The target, a SnoaL-like domain-containing protein from Elstera: MTSVPPIDPFQRYLENLTAETVPHLAELVAGDVRFIDPFHDVSGIAATERVFAAIFVSLKNVRFTVIDKAWSGNAWYLRWRFEAERPQGGQILAFDGMSELYFDADNRVRLYRDHWDAATGFYEKLPVLGWVLRLLRRKIASAA

The starting antibody Fv, numbered sequentially along each chain: VH: QVQLVESGPGRVKPSQTLSLTCTVSGDSISSSSSSWNWIRQPAGKELEWIGRIFSSGTTYYNPSLKSRVTISVDRSKNEFSLTLNSVTAADTAVYFCGRFTLTEAFQYWGQGTLVTVSS VL: AIQMTQSPSTLSASVGDRVTITCRASQDIRSNLAWYQQKPGKAPKLLIYDATSLESGVPTRFSGSGSGTEFTLTISSLQPDDFASYYCQQNGRSLTFGRGTKVEIK

This is the structural model for those sequences.
């Protein structure tokens, strides 16, 4: 039975994440890390860092808060709240999500999967696209 | 347990290239969750971060030095190196190697080596 | 780059004094700050990481506080071994140090 990989450094990274600290991800993940979320499926540290950096191009006052964490025997699960603000108009973007993290033998994350609802947490808060998504969702729901 | 030791010439002529090596013992550069850094300090003056290399090979450099700096790793020797091109008297300083750990701070430092740029 | 403003530049104190050193960051850095001690001719030594966490082997008279843009290192009762220079450091993309605070015997 292998020991439980330490999770506190990853939690600290998320909760202290700024545009300036994005590169510190390279201390936490394997060189061949695979990162998956609703919009991305990328491999390698450089590609993953670009995904994280992009958050700070589009949004202000970005904050992750870890709400809960659990070790399953195979993976760490971190439940977090994401909060940010759009640069113009001040619209608040907020949603909960979960990181599913698999570690290699050197305690580096090799598979990094983020789970969150892109439609309700992101797309529907956009001015035009949100209106379109709400229409589509009503149409899909009435057909069920 | 982890030790870092700088080595290289103590004197470099202006316009030439400064080359330093940091030898790491007590842990492997390849298997560590760390970045490997160079920091310098002119006599009686402020610490200045030069740049870093992660175990993945990714590098970041101080923007003020980026055009002149290369940091590289020799995994077989468990060493990392600094190359600083086109040096001037302003590059005279004590040069430290440092290990930036999961504490998000420089937990380990070498003793430092003085490099003087003079004719 | 993120600039660190450290004050005071020099501080005269006696053994037993409470010493406070301040760093201000030019932008919000959360808790991404470390404190180091440096004695003449020596490399810096890590005291505090993550703004408030005491490094292993560092005496409990050292403490760090603050977040965001304002940070403080406190030595609760100055000892002879504590006469040194102290530096703060932010750990963003371009790592920067404060200019240092020299703590001298009064």
């Amino acid at each position: 039975m292998t020991s439980v990989p330490p999770i506190d450094p990853f939690q600290r990274y998320l909760e202290n994440l700024t545009a300036e600290t994005v590169p510190h991800l390279a201390e936490l993940v394997a060189g061949d890390v695979r990162f998956i979320d609703p919009f991305h499926d990328v491999s390698g540290i450089a590609a993953t860092e670009r995904v994280f950096a992009a958050i700070f191009v589009s949004l202000k006052n970005v904050r992750f808060t870890v709400i809960d964490k659990a070790w399953s025997g195979n993976a760490w699960y971190l439940r977090w709240r994401f909060e940010a603000e759009r640069p113009q108009g001040g619209q608040i973007l907020a949603f909960d999500g979960m990181s599913e993290l698999y570690f290699d033998a050197d305690n580096r994350v090799r598979l990094y999967r983020d789970h969150w609802d892109a439609a309700t947490g992101f797309y529907e808060k956009l001015p035009v696209l949100g209106w379109v998504l709400r229409l589509l969702r009503r149409k899909i729901a009435s057909a069920a | 347990q982890v030790q870092l030791v700088e080595s290289g010439p103590g004197r470099v002529k202006p316009s030439q290239t400064l080359s330093l090596t940091c030898t790491v013992s007590g842990d492997s550069i390849s298997s560590s969750s760390s970045s490997w850094n160079w920091i310098r300090q002119p006599a009686g003056k402020e610490l200045e971060w030069i740049g870093r290399i992660f175990s993945s090979g990714t590098t970041y450099y101080n923007p003020s030095l980026k055009s002149r700096v290369t940091i590289s790793v020799d995994r077989s020797k468990n060493e990392f190196s600094l190359t600083l091109n086109s040096v001037t008297a302003a590059d005279t300083a004590v040069y430290f190697c440092g290990r930036f750990t999961l504490t998000e701070a420089f937990q380990y430092w070498g003793q430092g080596t003085l490099v003087t740029v003079s004719s | 780059a993120i600039q660190m403003t450290q004050s005071p530049s020099t501080l005269s104190a006696s053994v037993g004094d409470r010493v406070t050193i301040t760093c201000r960051a030019s932008q919000d850095i959360r808790s991404n700050l470390a404190w180091y001690q440096q004695k003449p001719g020596k490399a810096p030594k890590l005291l505090i990481y993550d703004a408030t966490s005491l490094e292993s082997g560092v005496p409990t008279r050292f403490s760090g506080s603050g977040s965001g843009t304002e940070f403080t290192l406190t030595i609760s009762s100055l000892q002879p071994d504590d006469f040194a220079s102290y530096y703060c450091q932010q750990n963003g993309r371009s790592l920067t140090f404060g200019r240092g605070t020299k703590v001298e015997i009064k």

The site centered on the target's helical stretch from P9 to E27, flanked by I45, E49, R63, D106 and R108. Below, binder residues are marked heavy or light, and unmarked residues are the target's. All structures and outcomes were computed from models of the interface, not measured.

The first mutant, heavy T101→K in CDR-H3, was predicted to bind better than the start and became the working design. The starting antibody could not be placed reliably and the lysine made no lasting target contact, so the gain went unexplained.

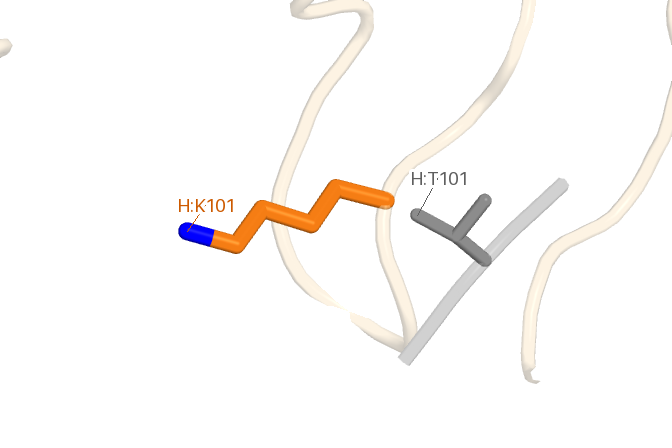
Heavy T101→K, with no target residue near enough to draw; close-ups show old side chains in gray, new ones in orange and the target in blue. Throughout, dashed lines are the polar contacts of just the one model drawn; the text counts only contacts that most of the models share.

Heavy F54→Y with heavy Y60→R, both in CDR-H2, gave a predicted improvement and was carried forward. Heavy Y54 kept the ring against H24 and E27, reached A26 and hydrogen-bonded to H24. Heavy R60 stayed against P23 and added a salt bridge to E49. Either new polar contact could have helped.

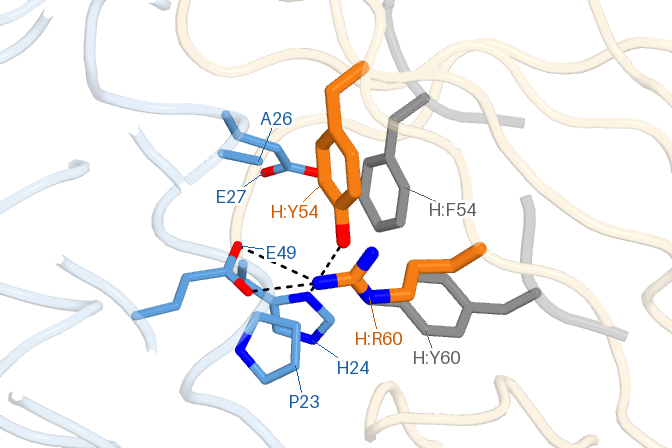
Heavy F54→Y and Y60→R with target P23, H24, A26, E27 and E49.

Light R30→N rendered the binder less potent in the model. This CDR-L1 arginine had lain along N16, T18 and R63 and hydrogen-bonded to the backbones of L17 and V62. With asparagine the pose changed, leaving it grazing K125. Arginine's reach apparently outweighed repulsion from R63.

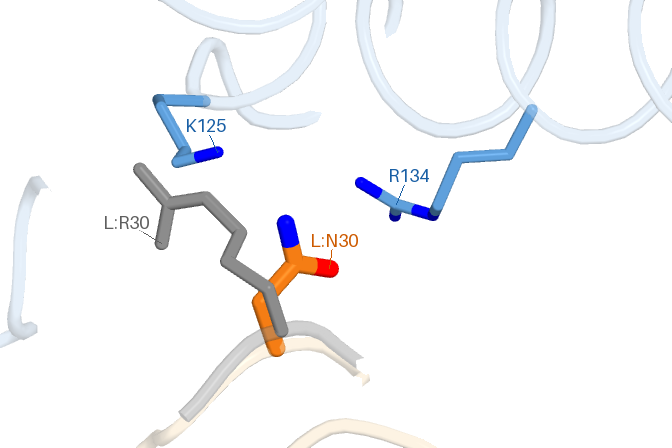
Light R30→N with target K125 and R134, the old binder laid onto the new pose.

Heavy Y54→P, heavy L102→F and light R93→T together seemed inconsequential for predicted binding and were not kept. Proline retained only the A26 contact. In CDR-H3, phenylalanine traded leucine's packing against P9, E27 and L28 for Y13, T21 and H24, while in CDR-L3, threonine held E20 and P23 but released A19. Gains and losses may have cancelled.

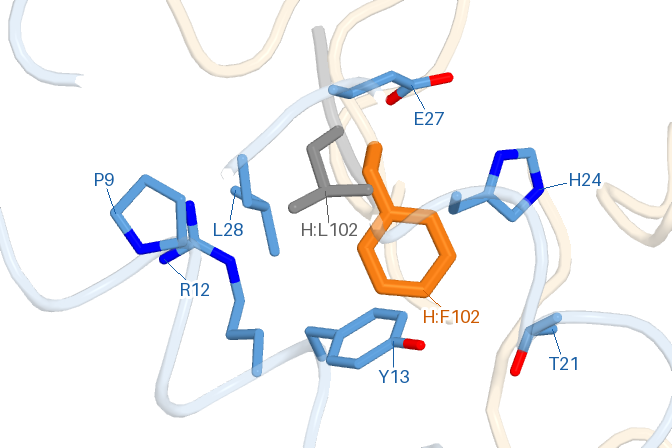
Heavy L102→F with target P9, Y13, T21, H24, E27 and L28.

With heavy S32→L, S33→A and L102→F, the binder was expected to bind less avidly. Phenylalanine again reached Y13 and H24. In CDR-H1, however, leucine could not repeat serine's hydrogen bonds to the D106 and N107 backbones, and the backbone bond between heavy 33 and E27 disappeared. These polar losses were a plausible cause.

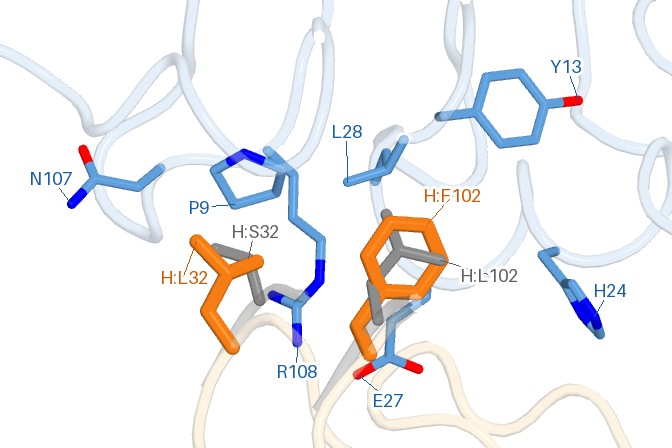
Heavy L102→F and S32→L with target P9, Y13, H24, E27, L28, N107 and R108.

The mutant combining heavy F100→M, light D28→N and light R93→Y was predicted to bind far worse, and could not be docked with confidence. Heavy F100 and light D28 had been marginal contacts, whereas light R93 had bonded to A19 and E20. That made the arginine a suspect, though no substitution was isolated.

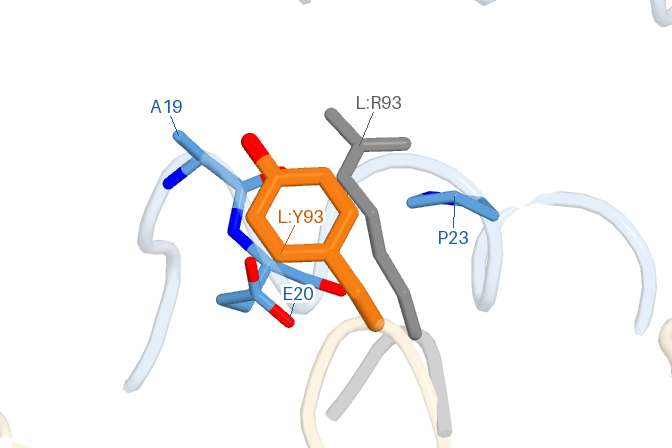
Light R93→Y with target A19, E20 and P23, the mutant laid onto the earlier pose.

Heavy S34→T with S35→I made the binder far inferior in the calculations. Heavy 34 only brushed E27 either way, but isoleucine at heavy 35 lay against E27 without serine's hydrogen bond. Two β-branched side chains may have crowded CDR-H1 while depriving the carboxylate of a partner.

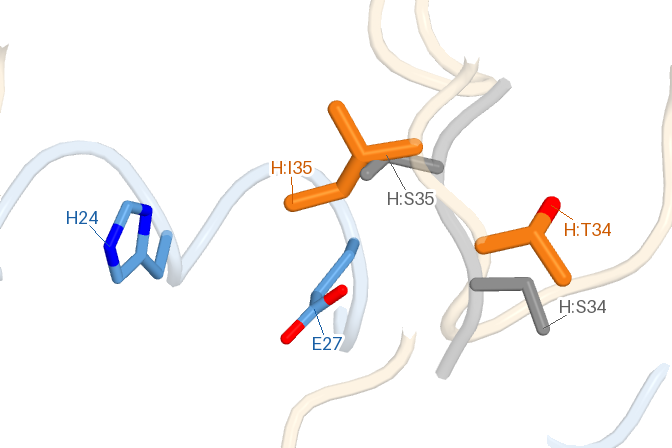
Heavy S34→T and S35→I with target H24 and E27.

Heavy L102→Y alone raised predicted potency and joined the working design. Where leucine had touched P9, E27 and L28, tyrosine settled against R12, Y13, T21 and H24, and its backbone hydrogen-bonded to R12 and E27. Heavy F100 also came against H24, although heavy S32 lost contacts. A broad ring probably suited this partly polar surface, as phenylalanine's similar placement had suggested.

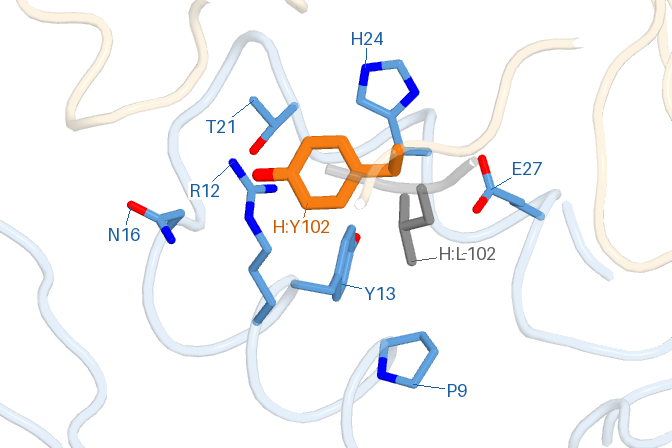
Heavy L102→Y with target P9, R12, Y13, N16, T21, H24 and E27.

Heavy S32→D with light D50→V appeared unfavorable to modelled binding. Heavy 32 remained at the fringe of R108, forming no salt bridge. In CDR-L2, valine still touched R12 but forfeited aspartate's salt bridge, and light S31 lost its hydrogen bond to N16. Nonpolar contact was probably a poor replacement for charge pairing.

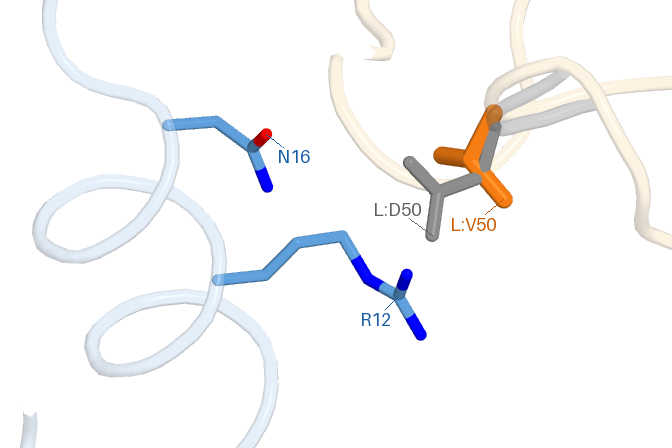
Light D50→V with target R12 and N16.

With heavy T58→S, K101→T and T103→S, predicted avidity for the target fell. Heavy 58 lost a faint contact with I45, and heavy 101 stayed marginal to E27. The clearest change was in CDR-H3, where serine, lacking threonine's methyl group, loosened the packing of heavy 103 against P9 and R12.

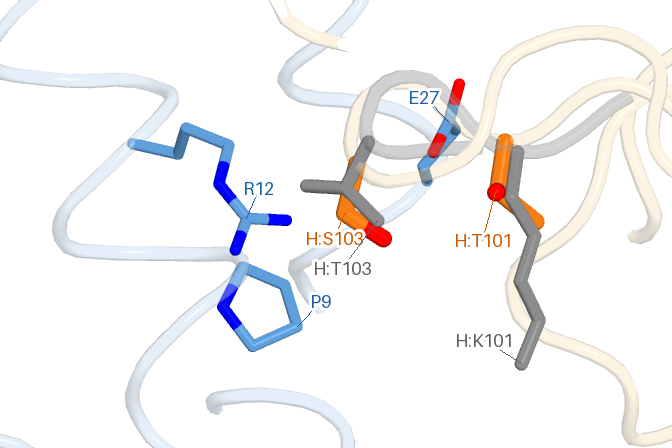
Heavy T103→S and K101→T with target P9, R12 and E27.

Next to the working design, the heavy S33→A, light R93→Y mutant was computed to bind worse. Heavy 33 scarcely met E27 in either form. Tyrosine preserved the backbone pairing with E20 and the P23 contact, but lost the other hydrogen bonds to A19 and E20, suggesting that a rigid ring fitted this spot less well than flexible arginine.

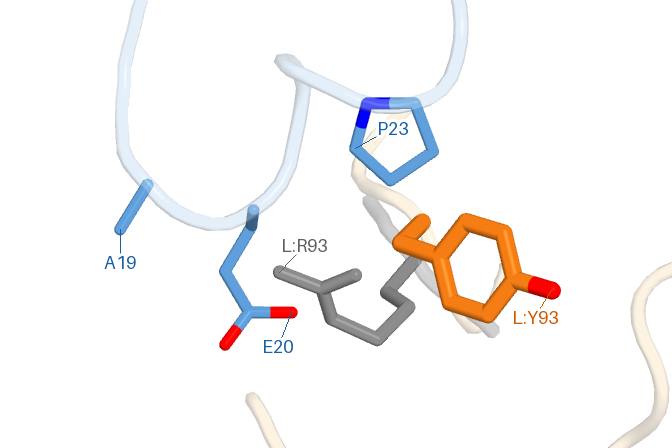
Light R93→Y with target A19, E20 and P23.

Heavy K101→T, heavy T103→S and light E55→Q made an inferior binder by prediction. Light 55 had no persistent target contact before or after, and heavy 101 remained peripheral. Serine at heavy 103 kept R12 but lost P9. Because both heavy substitutions had also appeared together earlier, their effects could not be separated.

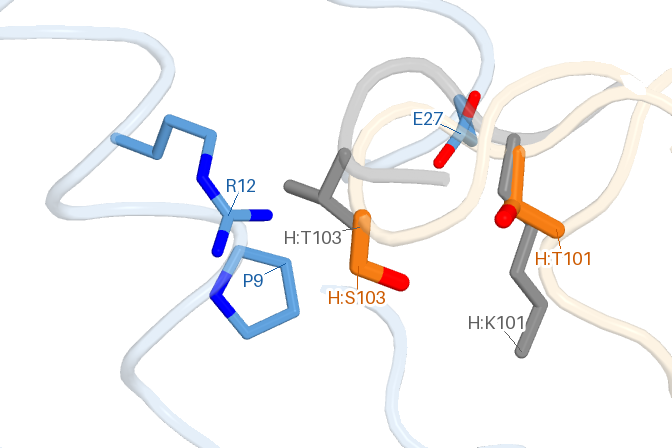
Heavy T103→S and K101→T with target P9, R12 and E27.

Heavy S30→G, K101→S and T103→R rendered the binder far less potent in the model. Glycine preserved the backbone bond to R108, and heavy 101 drifted from E27. Arginine at heavy 103 gave up threonine's fit against P9 and R12, and heavy F100 left H24. A long cation beside R12 was plausibly both too bulky and repulsive.

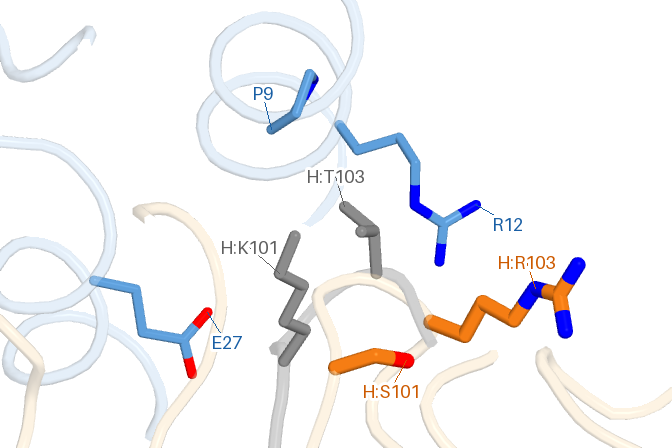
Heavy T103→R and K101→S with target P9, R12 and E27.

Heavy R60→Y, K101→T and E104→K proved favorable to predicted binding and became the working design. The restored tyrosine exchanged the E49 salt bridge for packing against P23 and E49, with hydrogen bonds to E49 and the P23 backbone. Heavy 101 remained marginal, and CDR-H3 position 104 made no stable contact. The tyrosine offered the most visible explanation, though the charge changes could have contributed. Lysine at heavy 101 was evidently dispensable here.

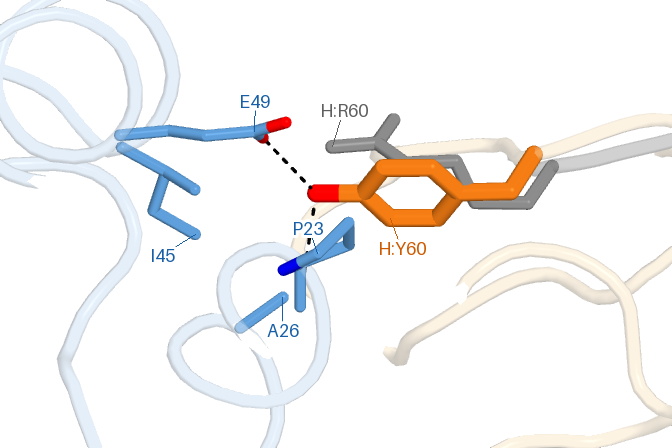
Heavy R60→Y with target P23, A26, I45 and E49.

With heavy S33→Y and R52→K, the binder was expected to bind far less avidly. Serine had rested against E27, whereas tyrosine reached P9, L28 and N107. In CDR-H2, lysine formed a salt bridge to E27 where arginine had skimmed P23 and H24. Yet heavy Y102 lost Y13 and T21, so the new contacts may have come at the cost of a more valuable fit.

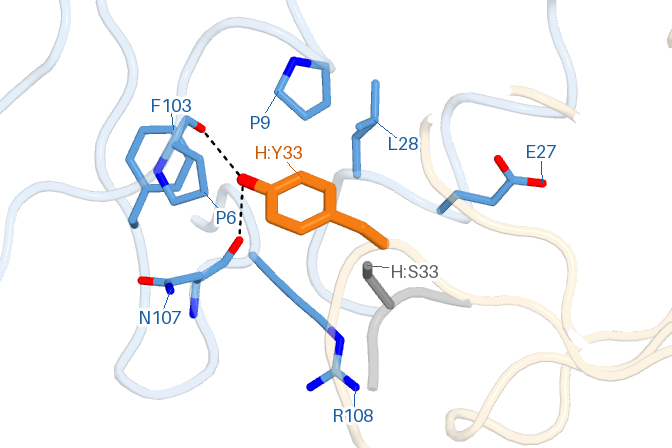
Heavy S33→Y with target P9, E27, L28, N107 and R108.

The best design overall differed from the start by heavy F54→Y, L102→Y and E104→K, with heavy 60 and 101 back at their original residues. It had a confidently modelled interface and far better predicted binding than the start.

Its sequence was: VH: QVQLVESGPGRVKPSQTLSLTCTVSGDSISSSSSSWNWIRQPAGKELEWIGRIYSSGTTYYNPSLKSRVTISVDRSKNEFSLTLNSVTAADTAVYFCGRFTYTKAFQYWGQGTLVTVSS VL: AIQMTQSPSTLSASVGDRVTITCRASQDIRSNLAWYQQKPGKAPKLLIYDATSLESGVPTRFSGSGSGTEFTLTISSLQPDDFASYYCQQNGRSLTFGRGTKVEIK

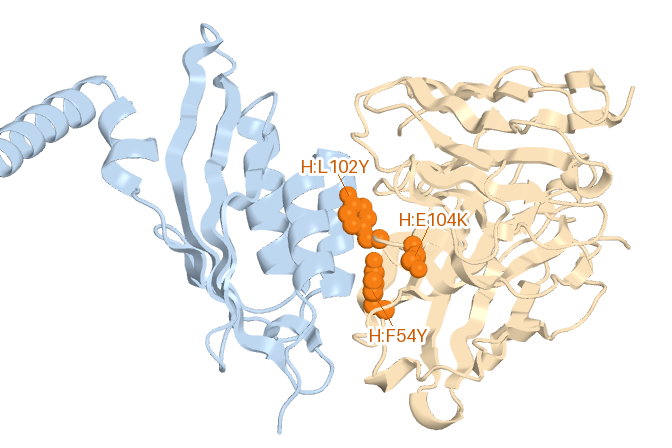
The final complex, with the target pale blue, the binder pale orange and side chains differing from the start as orange spheres.

For this target, the predictions favored aromatic heavy-chain side chains along the helical face: tyrosine at heavy 102 against Y13, T21 and H24, phenylalanine at heavy 100 against H24, and tyrosines at heavy 54 over A26 and E27 and at heavy 60 between P23 and E49. Of these, only heavy Y102 was tested alone. Small serines suited CDR-H1, whose backbone at heavy 30 to 32 bonded to R108, and compact threonine suited heavy 103 near R12.

On the light chain, the predictions favored long, hydrogen-bonding arginines at 30, beside N16 and T18, and at 93, beside E20, P23 and E49, plus an acid at 50 to pair with R12. Judging mostly from combined substitutions, they argued against adding bulk to CDR-H1, placing a cation beside R12, shortening light R30 or putting a ring at light 93.